Designing a Helical Minibinder for a Transketolase C-Terminal Domain Protein

How does a small helical protein hold a surface that is greasy in one spot and charged in the next? The target here is a transketolase C-terminal domain-containing protein from Verrucomicrobiaceae. Its chosen site sets exposed phenylalanines and a proline among lysine, arginine, glutamate and aspartate side chains. A binder must cover the nonpolar patches without burying a charge that has no partner, and must place its own charges opposite the right neighbours. No one has measured binding here: the structures and the effects described are all output from a structure prediction model.

The target's sequence is: MTVPIGTAEVKREGSDVSLIAHGRCVIVALEAAKELEDKHGIKAEVVDLRSIRPLDEETILKSVAKTNRAVLVDESKPFCGISSQIATMIQEKAFDDLDAPIKRVTSIDAPAIYSPPVEKEQIPNVSRVVDMVQSLG

The starting minibinder, our first baseline, is: SNFITAKEFKEKYEDFLEEQGLEDDEDAQEALEEMLEQLERIEEVKKKGNEKLLEFLEEMFLEDMDMMLKYLEENAGFDKEAFLKKLYQ

Two binder helices do the work. On helix 2, D27, E30, A31 and E34 lie near the target's F79, while R41 pairs with the target's E92. On helix 3, K52, L53, F56, L57 and M60 run along the target's helical face, D64 and E63 meet its R104, and M67, M68 and Y71 cover the loop at K77, P78 and F79.

What follows if F56Y and D64E are made together? The double mutant is a poorer predicted binder, so the baseline stays. F56 packs on the target's A87, Q91 and I102, and D64 forms a salt bridge with its R104. The model does not place the mutant confidently, so its new contacts cannot be read. One possible reason is that tyrosine brings a polar hydroxyl into a largely nonpolar pocket; the pair leaves the blame unassigned.

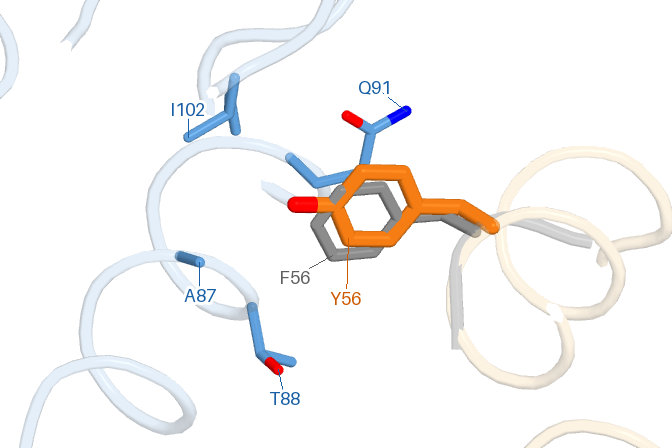
F56Y on the binder, with the old side chain gray, the new one orange and the target's A87, T88, Q91 and I102 blue. Throughout, dashed lines are the polar contacts of just the one model drawn; the text follows the consensus of the predictions, so the two can differ.

Now turn to the loop: what do E30Y and Y71Q do to the baseline? Predicted binding is weaker, and neither substitution is kept. E30 packs on the target's F79, and Y71 packs on K77, P78 and F79. No reliable pose emerges for the mutant. Glutamine lacks an aromatic ring to lay against this loop, which may matter, though E30Y changed at the same time.

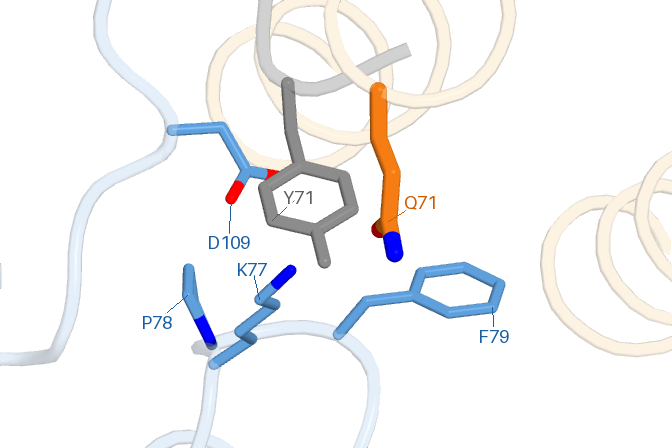
Y71Q on the binder, shown with the target's K77, P78, F79 and D109.

Suppose position 30 becomes nonpolar while a neighbour gains a charge: E30M with M68K. This mutant is expected to be a weaker binder, and the baseline is unchanged. Before the change, E30 touches the target's F79 and M68 packs on P78 and F79. The new arrangement is too uncertain to interpret, but a lysine facing a proline and a phenylalanine plausibly gives up nonpolar packing.

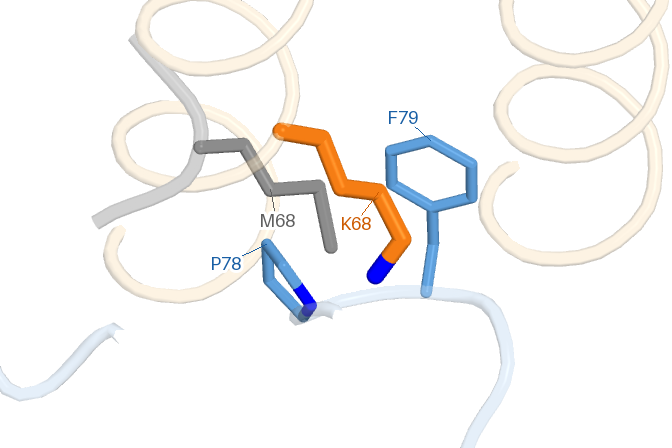
M68K on the binder, shown with the target's P78 and F79.

What about M68H and Y71F, which reshape the same patch? Predicted affinity falls, so we return to the baseline. M68 had covered the target's P78 and F79, with Y71 beside it on K77, P78 and F79. The mutant's contacts are not resolved with confidence. Phenylalanine keeps the ring but loses tyrosine's polar group, a possible cost near K77; M68H may equally be responsible.

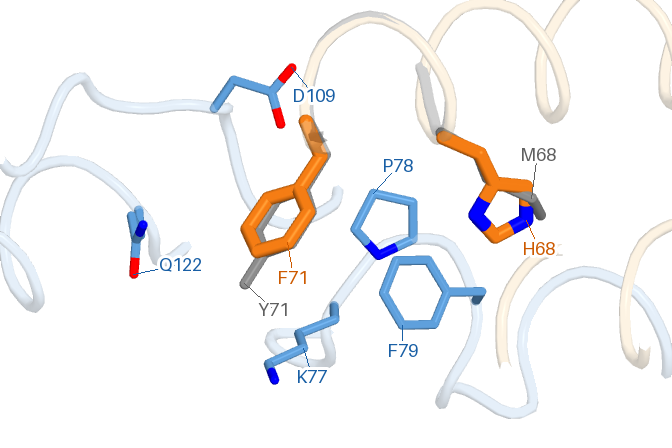
Y71F and M68H on the binder, shown with the target's K77, P78, F79, D109 and Q122.

And if both methionines are cut back, M67A with M68A? This mutant is a better predicted binder and becomes the new baseline. A67 still packs on the target's P78, while A68 keeps only a marginal contact with P78 and F79, where M68 had packed on both. Contact has been lost rather than gained, so the contacts do not explain the improvement.

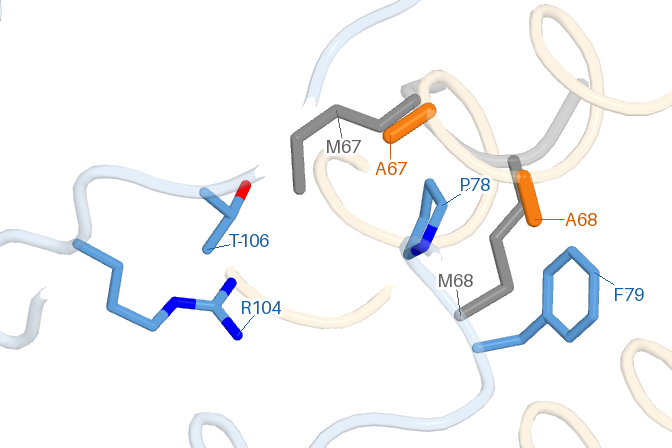
M67A and M68A on the binder, shown with the target's P78, F79, R104 and T106.

Next, further along helix 3, what do L57Y and E74K do? The mutant is predicted to bind worse, and the baseline holds. L57 packs on the target's T88; E74 packs on D109 despite their like charges. Lysine should suit D109 better on charge alone, yet the pair loses. With no trustworthy pose, the larger, more polar Y57 is only a suspect.

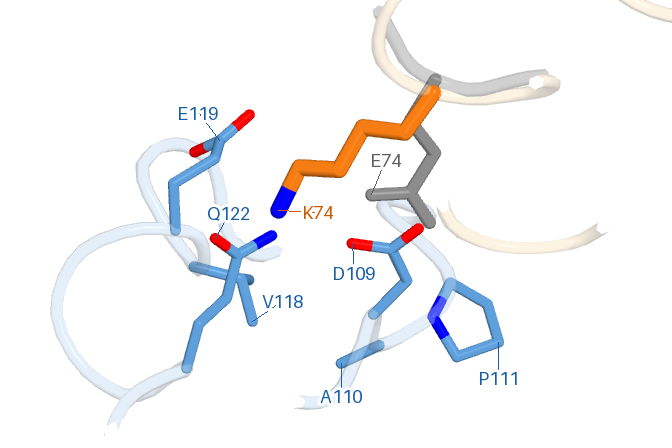
E74K on the binder, shown with the target's D109, A110, P111, V118, E119 and Q122.

How does the baseline respond to F56Q plus D64A? Predicted binding is much weaker, and both substitutions are dropped. F56 had filled the space by the target's A87, Q91 and I102, and D64 had paired with R104. The model offers no dependable replacement contacts. Glutamine gives up the aromatic ring and alanine gives up the charge, so the large loss plausibly reflects one or both.

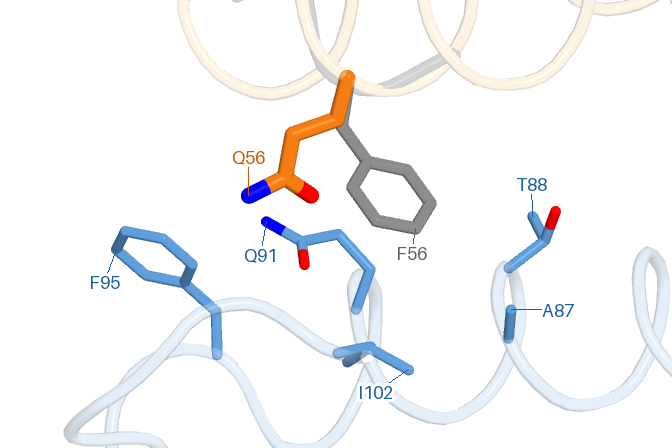
F56Q on the binder, shown with the target's A87, T88, Q91, F95 and I102.

Could the outcome differ if D64 keeps its charge in a longer side chain, D64E, while E74 turns aromatic, E74Y? This is a poorer predicted binder, so the baseline remains. D64 bridges to the target's R104, and E74 sits against the like-charged D109. The predicted pose is too unsure to show what replaces them. Glutamate's extra length may fit less well beside R104, but the pairing prevents a firm conclusion.

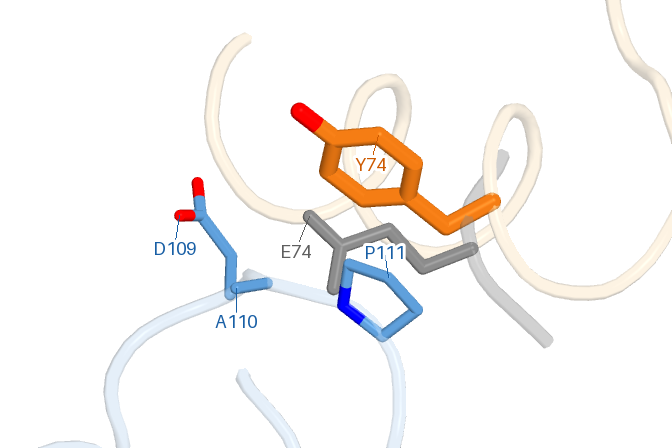
E74Y on the binder, shown with the target's D109, A110 and P111.

What if A31 grows and M60 becomes acidic, A31L with M60D? The mutant is expected to be a much weaker binder, and the baseline does not move. A31 packs on the target's F79, and M60 on S84 and R104. No new contact can be trusted. An aspartate might attract R104, but it is shorter and more polar than methionine, so lost packing is a reasonable guess.

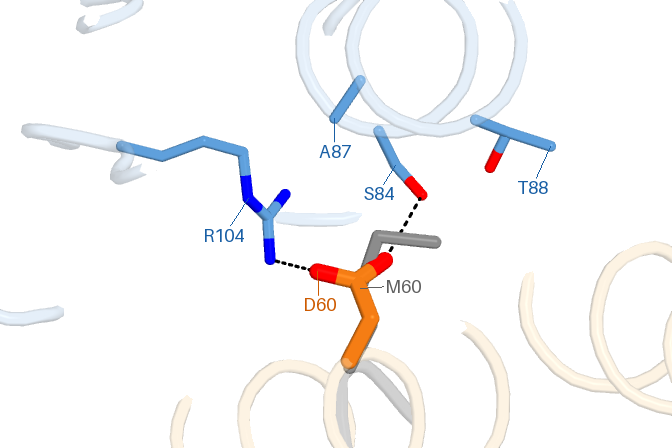
M60D on the binder, shown with the target's S84, A87, T88 and R104.

Consider D64N, which removes a charge but little bulk, alongside K70I. Predicted affinity falls; the baseline is retained. D64 holds a salt bridge with the target's R104, whereas K70 only grazes D109 and A110. The mutant's interface is not confidently modelled. Neutral asparagine cannot form that salt bridge, a likely contributor, though K70I is not excluded.

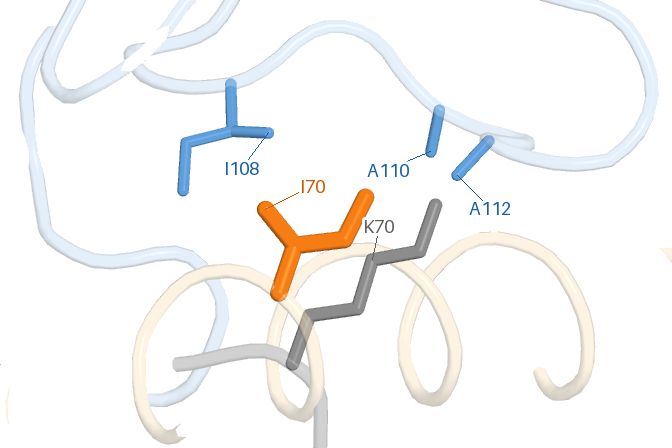
K70I on the binder, shown with the target's I108, A110 and A112.

What becomes of the baseline with E34N and E74F? It yields to a better predicted binder, and both substitutions are carried forward. N34 still packs on the target's F79, as E34 did. At position 74, a glutamate beside the like-charged D109 gives way to a phenylalanine packing on P111. Removing that repulsion may help, though E34N shares the credit.

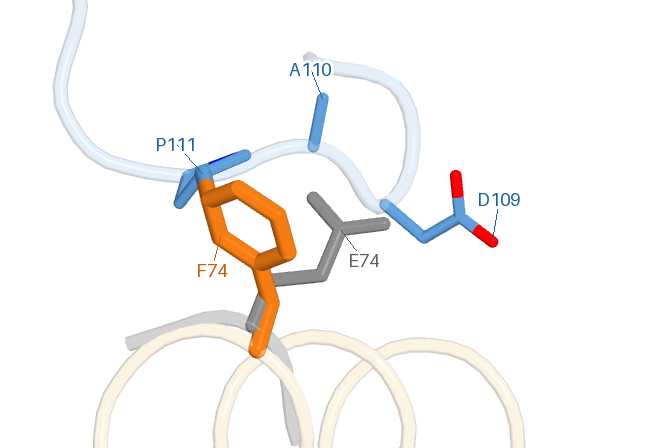
E74F on the binder, shown with the target's D109, A110 and P111.

Now try L53Y with A68K: a ring at one end, a charge at the other. Predicted binding is far weaker, and the baseline stands. L53 packs on the target's Q91 and E92, while A68 lightly meets P78 and F79. Neither new side chain has a dependable placement. Lysine again puts a charge beside nonpolar P78 and F79, a plausible problem, but L53Y could also contribute.

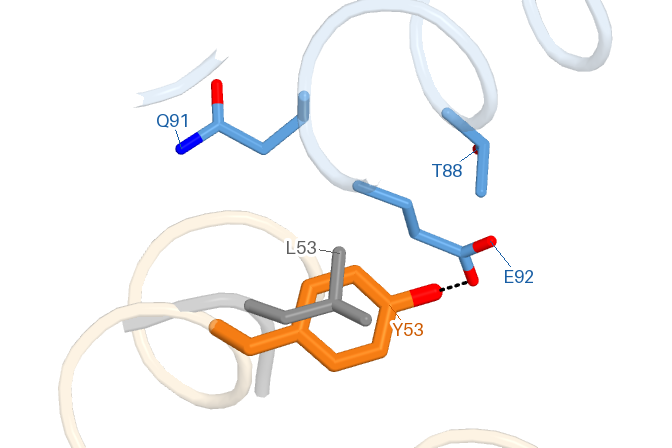
L53Y on the binder, shown with the target's T88, Q91 and E92.

Is one basic residue as good as another at position 41? Test R41K, together with E59G. The mutant is predicted to bind better and becomes the baseline. K41 keeps the salt bridge with the target's E92 and adds packing on T88. Position 59 has no steady target contact before or after. The retained charge and added packing fit the gain, without proving that R41K alone produces it.

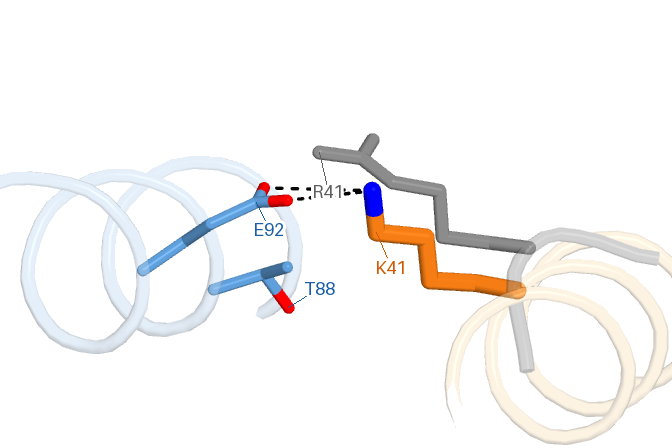
R41K on the binder, shown with the target's T88 and E92.

What does Y71H do when it is the only substitution? Predicted affinity rises, and H71 joins the baseline. Y71 hydrogen-bonds to the target's K77 and packs on K77, P78 and F79; H71 hydrogen-bonds to both K77 and D109 and keeps packing on F79. The extra polar partner may outweigh the reduced packing. Elsewhere, N34 gains a hydrogen bond to S84 and E37 one to Q85, while D27 loses its salt bridge with K77.

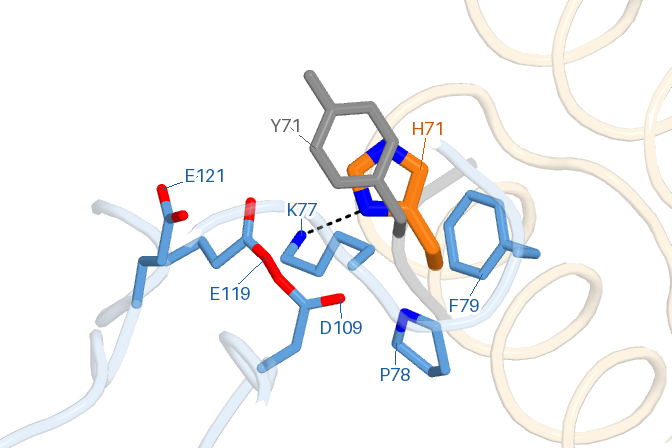
Y71H on the binder, shown with the target's K77, P78, F79, D109, E119 and E121.

Then what of E37S and K52H? Together they make a stronger predicted binder, the next baseline. S37 gives up E37's contact with the target's Q85. H52 keeps K52's packing on F95 and adds a hydrogen bond to Q91. That added bond is the likelier source of the gain, although the two substitutions are not separated.

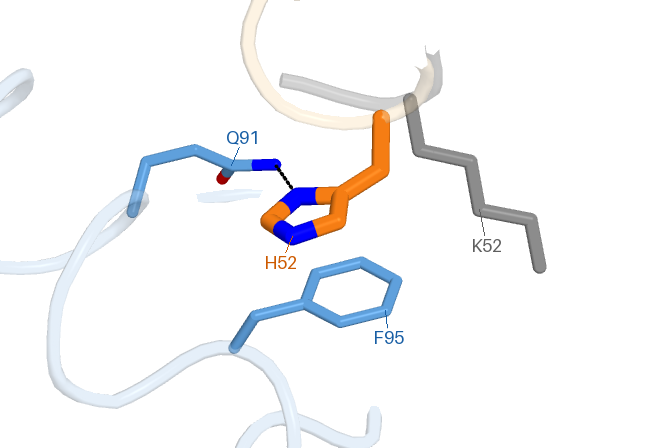
K52H on the binder, shown with the target's Q91 and F95.

Last, reverse the charge at position 41 and swap a ring for a branched chain: K41E with F56I. The mutant is a much poorer predicted binder, and the baseline survives. K41 pairs with the target's E92 and packs on T88; F56 packs on A87, Q91 and I102. The model cannot settle the new contacts. Glutamate would face the like-charged E92, a probable cost, while F56I also removes an aromatic ring.

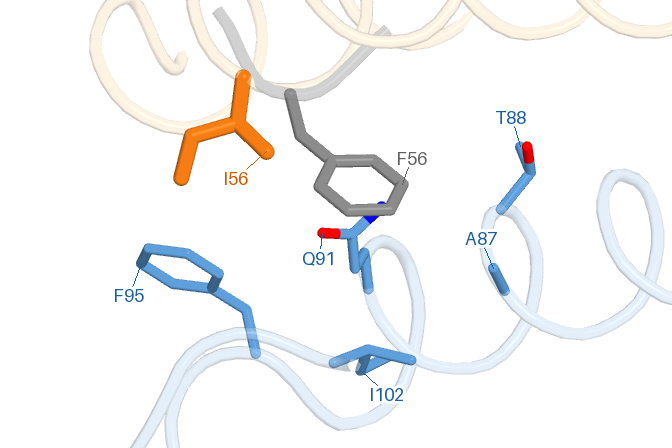
F56I on the binder, shown with the target's A87, T88, Q91, F95 and I102.

The overall best is therefore the baseline carrying K52H and E37S, predicted to bind far better than the start: SNFITAKEFKEKYEDFLEEQGLEDDEDAQEALENMLSQLEKIEEVKKKGNEHLLEFLEGMFLEDMDAALKHLEFNAGFDKEAFLKKLYQ

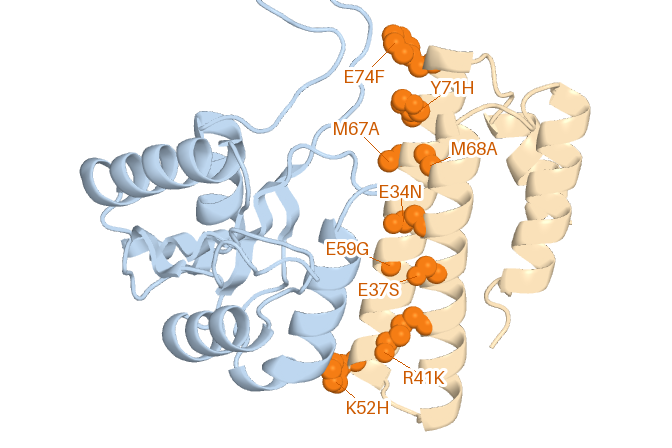
The whole final complex, with the target pale blue, the binder pale orange and the side chains that differ from the start as orange spheres.

So what does this target want from a binder, as far as the predictions tell us? They favor phenylalanine at 56 against A87, Q91 and I102: tyrosine, glutamine and isoleucine all accompany losses, though always with a partner. They favor keeping leucines at 53 and 57 and methionine at 60 along the helical face, each tested only once and in a pair. Aspartate at 64 is worth keeping opposite R104, since glutamate, asparagine and alanine all appear in weaker mutants, again never alone.

At 41, a basic residue suits E92, and lysine does well; avoid an acid there. At 52, histidine can join F95 packing to a hydrogen bond with Q91. Near P78 and F79, small alanines at 67 and 68 are favored together, while lysine or histidine at 68 accompanies losses. Histidine at 71 has the clearest support, because it was tested alone; it reaches K77, D109 and F79. At 74, phenylalanine appears in a gain but tyrosine and lysine in losses, so removing the acid near D109 is a tentative lesson, not a rule.